# Mutating a minibinder against a bacterial cupin

The starting design was a helical minibinder of 77 residues, which laid its second and fourth helices against loops of a bacterial Cupin 2 conserved barrel domain-containing protein. All structures and binding changes described here were computed predictions, not laboratory observations.

Target sequence: MPKKSYKENLVDKPAYEVGSQQVIKGRQNPTMTFMSNDLVPGSNAYIEIGWIYEMPSPNPHIGIHTHDYPEIVLHIGTDPKNPEYLGGKIEFTVGDEKLVIEKTSALFIPKGVKHGPLTWKSVVKPHIQMVVMPGAGTIKESNPAGYLPSAKNKRKTKRSS

Starting binder sequence: GVTYEEQLARFERAVARVRERLRARPGGEAALERLERQAARSRVRLRRNRERDPDFAKGPGISEEDLVRQLEFVADQ

Co-folded model of the target and the binder:
């Protein structure tokens, strides 16, 4: 048996999400997946990252949806001297409550809770969106983003189990 | 909207176009390897998206031209 090594647990080349997302102007296309059970067996989380450079278009591009695993959404500013500064303003509905995100932050969404739309109100500086789906990595091929394919998707998203 | 079959067909045409371009490039072997790895991942994701969210394919999808641009970008990383 080969000696155990942790080199393969370091993901320094992302999986790019080509073919599964429409193009979003003002955002990194494609986005990058840095963790999943496919990338690192046993990691048991899905982590996807995308840069926001300017006001996205379409905006919102993530509508109302639900899924049967929890989600953590981080928005991360890029000013190292002001780590809490985001450089943008975002509205994100969780349940029936519209939250306002103006700082480097993390938001926990319990499984089964509807969320969206996610709408940028301003982009003053580039920032990073990171999504983490704990436990979804066991499913390997979860689709953690509720990208808007059509207006009719809203009704079907609400009935996910 | 675009069916899964049509989106897959656009994807495979885009892969074939980028593969042809990379095969013609001197020193393109590393980029070809990255292209094929990306294509394998994308096919798995597309199949799973059909299975998990049939409505995912109801929108306009991703154009073949956009797929070519993204595949070329990734192959060059």
């Amino acid at each position: 048996m080969p000696k155990k090594s942790y080199k393969e647990n370091l993901v320094d080349k992302p999986a790019y999400e080509v073919g599964s997302q429409q193009v979003i102007k003002g955002r990194q296309n494609p986005t990058m997946t840095f963790m999943s059970n496919d990338l690192v067996p046993g990691s048991n989380a899905y982590i996807e990252i995308g840069w926001i450079y300017e006001m996205p278009s379409p905006n919102p591009h993530i509508g109302i949806h639900t899924h049967d695993y929890p989600e953590i959404v981080l928005h991360i500013g890029t000013d190292p001297k002001n780590p809490e500064y985001l450089g943008g303003k975002i509205e994100f509905t969780v349940g029936d409550e519209k939250l306002v995100i103006e700082k480097t932050s993390a938001l926990f969404i319990p499984k089964g809770v509807k969320h969206g739309p996610l709408t940028w109100k301003s982009v003053v500086k580039p920032h990073i969106q990171m999504v983490v789906m704990p436990g979804a990595g066991t499913i390997k091929e979860s689709n953690p983003a509720g990208y808007l394919p059509s207006a009719k998707n809203k009704r079907k998203t609400k009935r996910s189990s | 909207g675009v069916t899964y079959e049509e989106q897959l067909a656009r994807f495979e045409r885009a892969v074939a176009r980028v593969r042809e371009r990379l095969r013609a490039r001197p020193g393109g072997e590393a980029a070809l390897e990255r292209l094929e790895r990306q294509a394998a991942r994308s096919r798995v994701r597309l199949r799973r998206n059909r299975e998990r969210d049939p409505d995912f394919a109801k929108g306009p999808g991703i154009s073949e031209e956009d797929l070519v641009r993204q595949l070329e970008f990734v192959a060059d990383q």

From helix 2, binder Gln38 and Ser42 hydrogen-bonded to the backbone of target Tyr16 and Val18, respectively. Binder Arg45 formed a salt bridge with target Glu17 and a hydrogen bond with target Tyr46, while binder Arg48 paired with target Glu141. From helix 4, Gln70 and Leu71 covered target Val18, and Phe73 and Val74 rested against target Tyr16.

## 1. Phe56 to Met, Asp66 to Tyr

These mutations yielded a binder predicted to grip less firmly than the starting design. Met56 reached target Tyr147 and Tyr66 kept the contact with target Val23, but binder Arg48 lost its salt bridge to target Glu141. That loss may have outweighed the added packing, and the mutant was dropped.

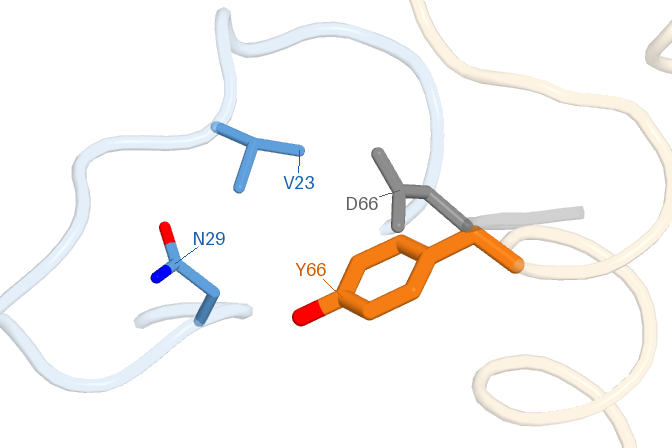
Binder Asp66 to Tyr is shown near target Val23 and Asn29, with the old side chain gray, the new one orange and target residues blue. Throughout, dashed lines are the polar contacts of just the one model drawn; the text goes by what most predictions agree on, which may be fewer bonds.

## 2. Phe73 to Ile, Val74 to Leu

The predicted affinity of this mutant came out far behind the start. Both original residues had lain against target Tyr16, and the mutant could not be placed reliably. Losing an aromatic ring or crowding position 74 could have been responsible.

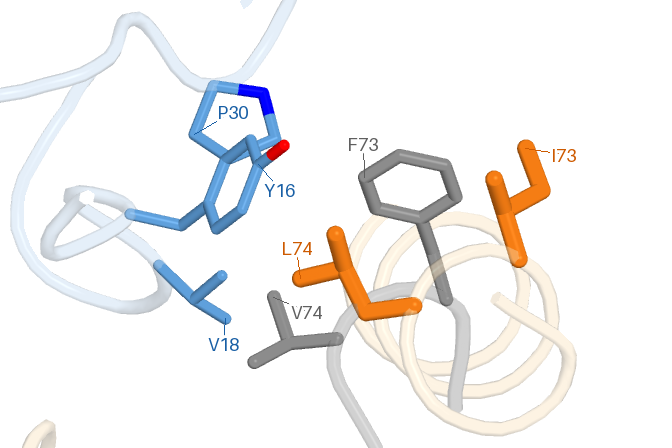
Binder Val74 to Leu and Phe73 to Ile are shown with target Tyr16, Val18 and Pro30.

## 3. Leu71 to Phe, Gln77 to Val

With this pair, modelled binding worsened. Phe71 still met target Val18, and Val77 retained both the backbone hydrogen bond to target Lys13 and the contact with target Tyr16. These local contacts did not explain the decline, although binder Arg48 again lost its salt bridge.

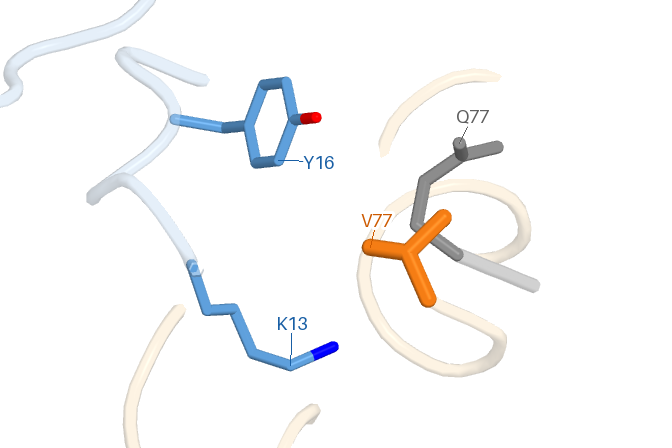
Binder Gln77 to Val is shown with target Lys13 and Tyr16.

## 4. Gln38 to Tyr, Phe56 to Arg, Ile62 to Phe

These mutations were predicted to leave a far poorer binder than the start. No dependable binding arrangement emerged. Gln38 had bonded to the backbone of target Tyr16, and Ile62 had fitted against target Gly19, Gln21 and Gln22. Bulky rings may have suited neither site, while position 56 had made no lasting contact.

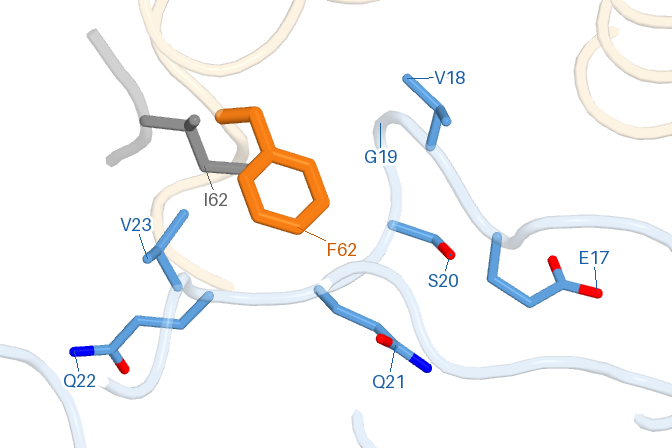
Binder Ile62 to Phe is shown beside the target stretch from Glu17 to Val23.

## 5. Arg52 to Asn, Lys58 to Gln, Phe73 to Trp

This combination yielded a binder expected to grip more firmly than the start, and it became the best design so far. Trp73 kept the contact with target Tyr16 and extended to target Pro30. Asn52 only grazed target Ser142, where arginine had packed, and Gln58 only brushed target Ser20. The broader indole ring was a plausible source of the gain, though it was not tested alone.

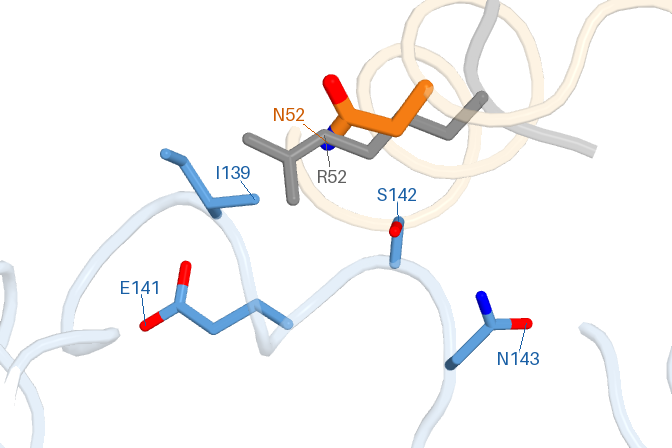
Binder Arg52 to Asn is shown with target Ile139, Glu141, Ser142 and Asn143.

## 6. Arg48 to Tyr, Asp66 to Glu

Set against the best design so far, this mutant's computed affinity came out behind. Arg48 had by now formed a salt bridge with target Asp38. Tyr48 instead lay against target Lys140 and bonded to its backbone, and the binder shifted. Glu66 preserved both the charge and the contact with target Val23, making the lost ion pair a likely suspect.

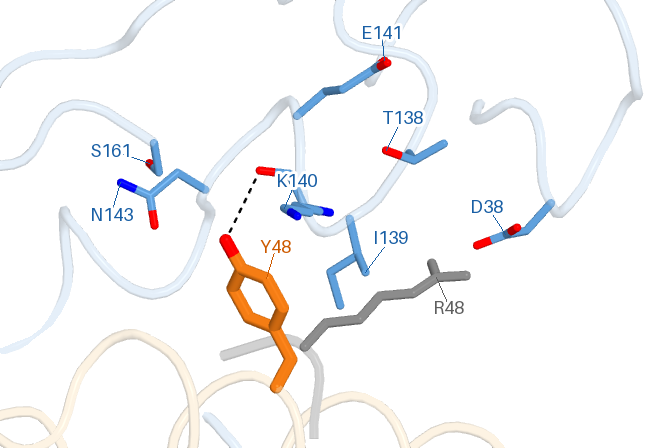
Binder Arg48 to Tyr is shown with target residues including Asp38, Thr138 and Lys140.

## 7. Gln7 to Trp, Phe56 to Met

Predicted binding held about steady with these mutations, and neither was kept. Where Gln7 had scarcely reached target Gly19, Trp7 pressed against it and bonded to its backbone. Met56 made no stable target contact. The extra interactions brought no evident benefit.

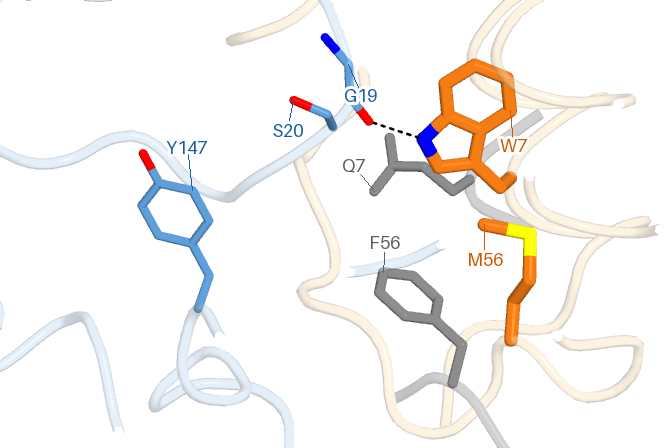
Binder Gln7 to Trp and Phe56 to Met are shown with target Gly19, Ser20 and Tyr147.

## 8. Gln38 to Lys, Leu67 to Ala

This pair was predicted to make a far poorer binder than the best design so far. Its position on the target became uncertain. Gln38 had bonded to the backbone of target Tyr16, while Leu67 had lightly touched target Val18 and Gly19. Together with mutant 4, this suggested that the glutamine amide mattered, although shortening Leu67 could also have loosened the binder's own packing.

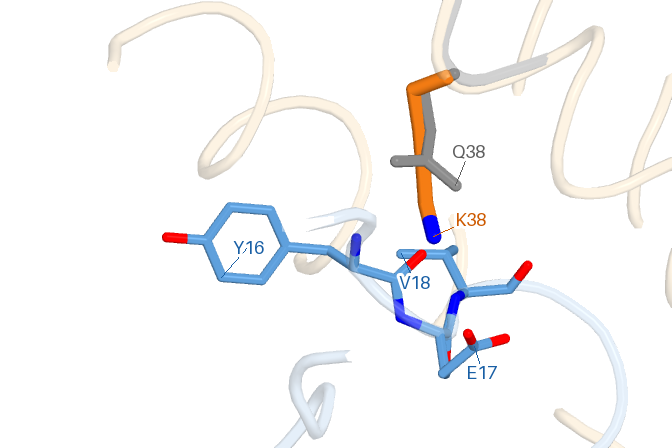
Binder Gln38 to Lys, laid onto the earlier design's pose, is shown with target Tyr16, Glu17 and Val18.

## 9. Gln7 to Met, Arg41 to His, Asp66 to Val

These mutations gave a binder modelled to hold the target less firmly. His41 stayed against target Ala15 but replaced the salt bridge to target Glu17 with packing and a hydrogen bond. Val66 nearly lost contact with target Val23, and Met7 remained marginal. Either the change at 41 or that at 66 could have been costly.

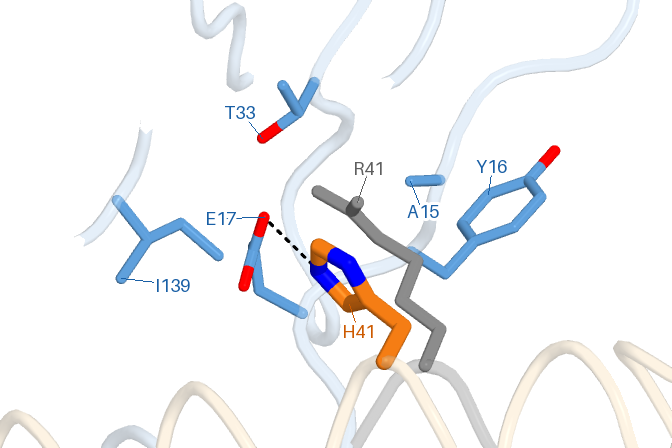
Binder Arg41 to His is shown with target residues including Ala15 and Glu17.

## 10. Val74 to Phe, Gln77 to Lys

In predicted affinity, this mutant fell far behind the best design so far. Phe74 reached target Val18 as well as Tyr16, while Lys77 lay against target Tyr16 without the former backbone bond to target Lys13. The binder shifted, and its Arg48 lost the salt bridge to target Asp38. As in mutant 2, a larger residue at 74 may have wedged the helix out of place.

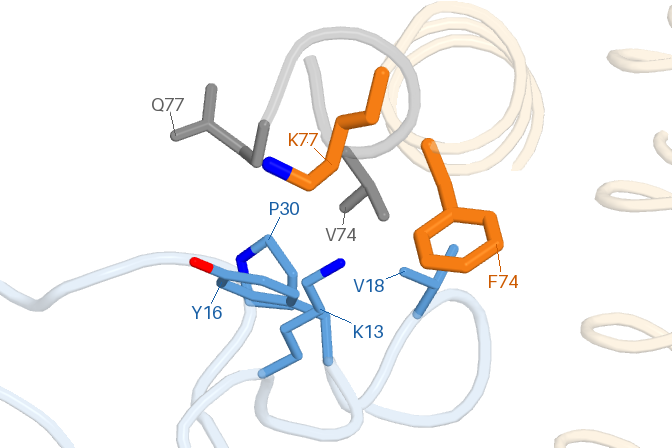
Binder Val74 to Phe and Gln77 to Lys are shown with target Lys13, Tyr16, Val18 and Pro30.

## 11. Arg41 to Tyr, Phe56 to Val

With this pair, computed binding improved, and both mutations were carried forward. Tyr41 lay across target Ala15 and Glu17, hydrogen-bonding to the glutamate in place of arginine's salt bridge. Val56, like the phenylalanine, had no steady target contact. Tyrosine's ring and hydroxyl seemed to suit this partly polar patch, but His41 had made the same contacts, so contacts alone did not explain the gain.

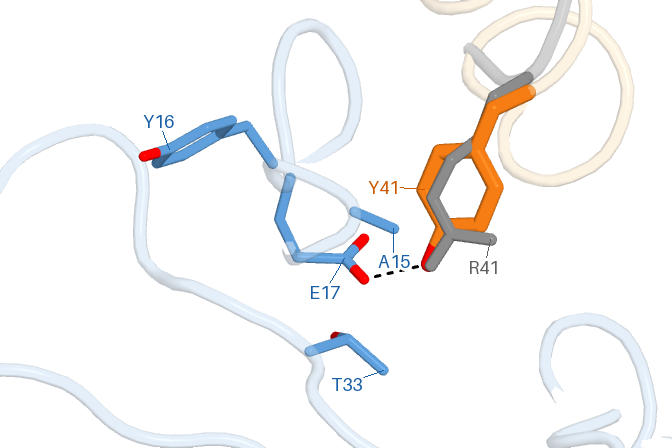
Binder Arg41 to Tyr is shown with target Ala15, Tyr16, Glu17 and Thr33.

## 12. Asn49 to Phe, Ile62 to Phe

Against the best design so far, these mutations were predicted to leave a poorer binder. Phe49 traded slight contacts with target Ser20 and Asn143 for packing against target Leu148. Position 62 moved from target Val23 to Gly19, Gln21 and Gln22. The binder shifted, perhaps to accommodate the rings.

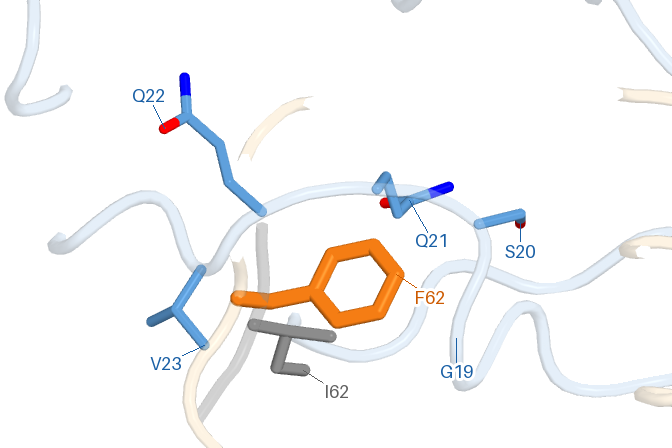
Binder Ile62 to Phe is shown beside the target loop from Gly19 to Val23.

## 13. Ala40 to Gly, Asn49 to Met, Asn52 to Arg

This set yielded a binder expected to grip about as firmly as the best design so far, and it was not adopted. Met49 settled against target Ser20 and Ser142. Arg52 exchanged a hydrogen bond to the backbone of target Lys140 for packing against that residue and Ser142, while position 40 stayed out of the interface. Gains and losses may have cancelled.

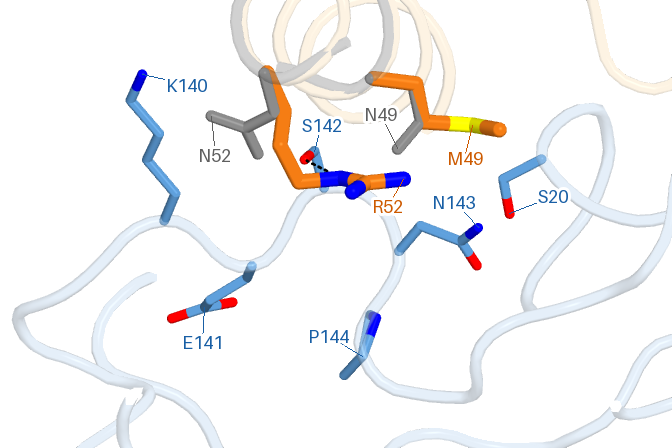
Binder Asn52 to Arg and Asn49 to Met are shown with target residues including Ser20, Lys140 and Ser142.

## 14. Arg45 to Lys, Arg50 to Phe

This mutant's predicted affinity came out ahead, making it the best design so far. Lys45 preserved the salt bridge to target Glu17 and the hydrogen bond to target Tyr46. Phe50 just brushed target Ser20, where arginine had made no steady contact. The binder shifted, and its Trp73 regained the contact with target Pro30 lost in mutant 11, while its Gln38 stopped packing against target Val18. The gain may have come from this reseating, since the mutated residues' own contacts changed little.

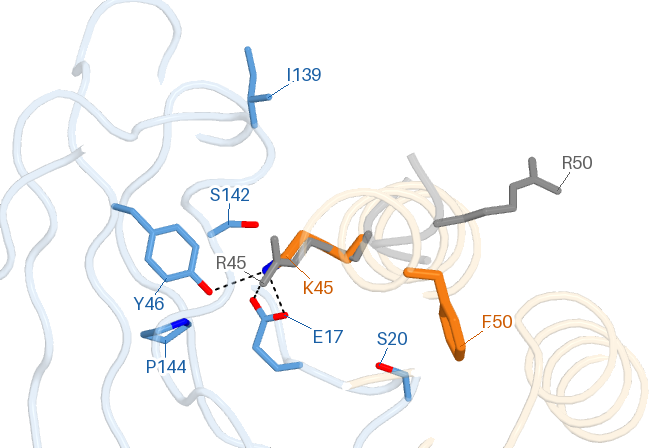
Binder Arg45 to Lys and Arg50 to Phe are shown with target residues including Glu17, Ser20 and Tyr46.

## 15. Ser42 to Ala, Asn52 to Glu, Ala57 to Arg

Modelled binding worsened with these mutations. Lacking a hydroxyl, Ala42 lost the hydrogen bond to the backbone of target Val18. Glu52 left target Lys140 and only skimmed target Asn143, and Arg57 found no steady partner. The binder moved, and its Lys45 lost the bond to target Tyr46.

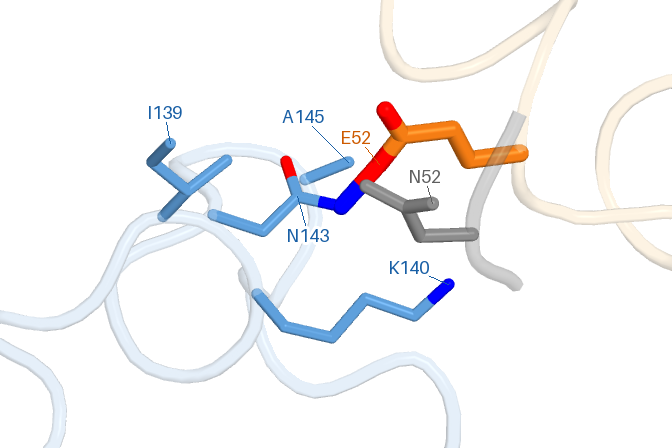
Binder Asn52 to Glu is shown with target Ile139, Lys140, Asn143 and Ala145.

## 16. Ser42 to Ala, Val44 to Tyr

This pair was predicted to give a poorer binder than the best design so far. Ala42 again gave up the bond to target Val18, while position 44, previously out of contact, only grazed target Asp38. As in mutant 15, the binder shifted and its Gln7 and Leu46 lost their packing against target Ser20 and Gly19. The shared pattern pointed to the missing serine hydroxyl.

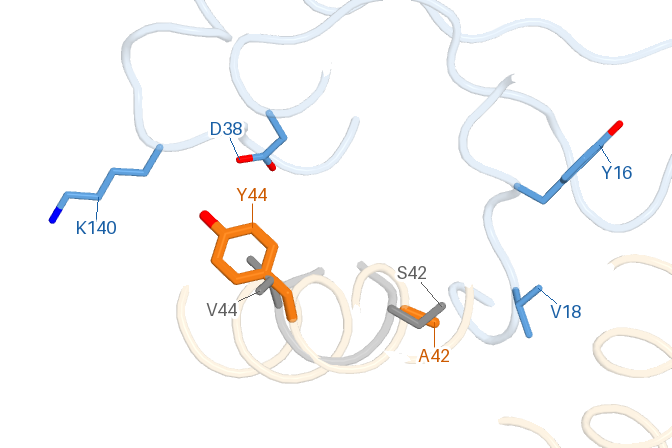
Binder Ser42 to Ala and Val44 to Tyr are shown with target Tyr16, Val18, Asp38 and Lys140.

## The final design

Mutant 14 was the best overall, with a confidently modelled interface and far better predicted binding than the start. It carried Arg41 to Tyr, Arg45 to Lys, Arg50 to Phe, Arg52 to Asn, Phe56 to Val, Lys58 to Gln and Phe73 to Trp.

Final binder sequence: GVTYEEQLARFERAVARVRERLRARPGGEAALERLERQAAYSRVKLRRNFENDPDVAQGPGISEEDLVRQLEWVADQ

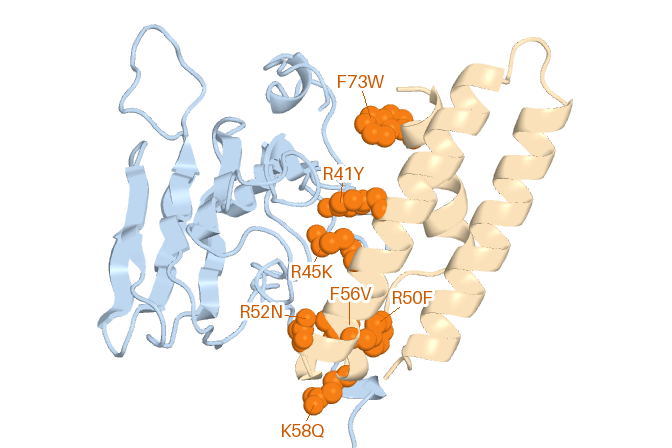
The final complex is shown with the target pale blue, the binder pale orange and side chains that differ from the start as orange spheres.

## What this target wants from a binder

Because mutations always came in groups, preferences at single positions remained inferences. On helix 2, the predictions favored Gln38 and Ser42, whose polar side chains bonded to the target backbone at Tyr16 and Val18. They also favored tyrosine at binder position 41 beside target Glu17, and positive charges at binder positions 45 and 48 facing target Glu17 and Asp38. On helix 4, they favored a broad aromatic at 73 spanning target Tyr16 and Pro30, a compact valine at 74, and leucine at 71 over target Val18.

The predictions argued against replacing binder Gln38 or enlarging Val74, changes that accompanied the largest losses. They also disfavored mutants that removed the Ser42 hydroxyl, left Arg48 without a salt bridge, replaced Asp66 or put phenylalanine at 62, even when new contacts appeared.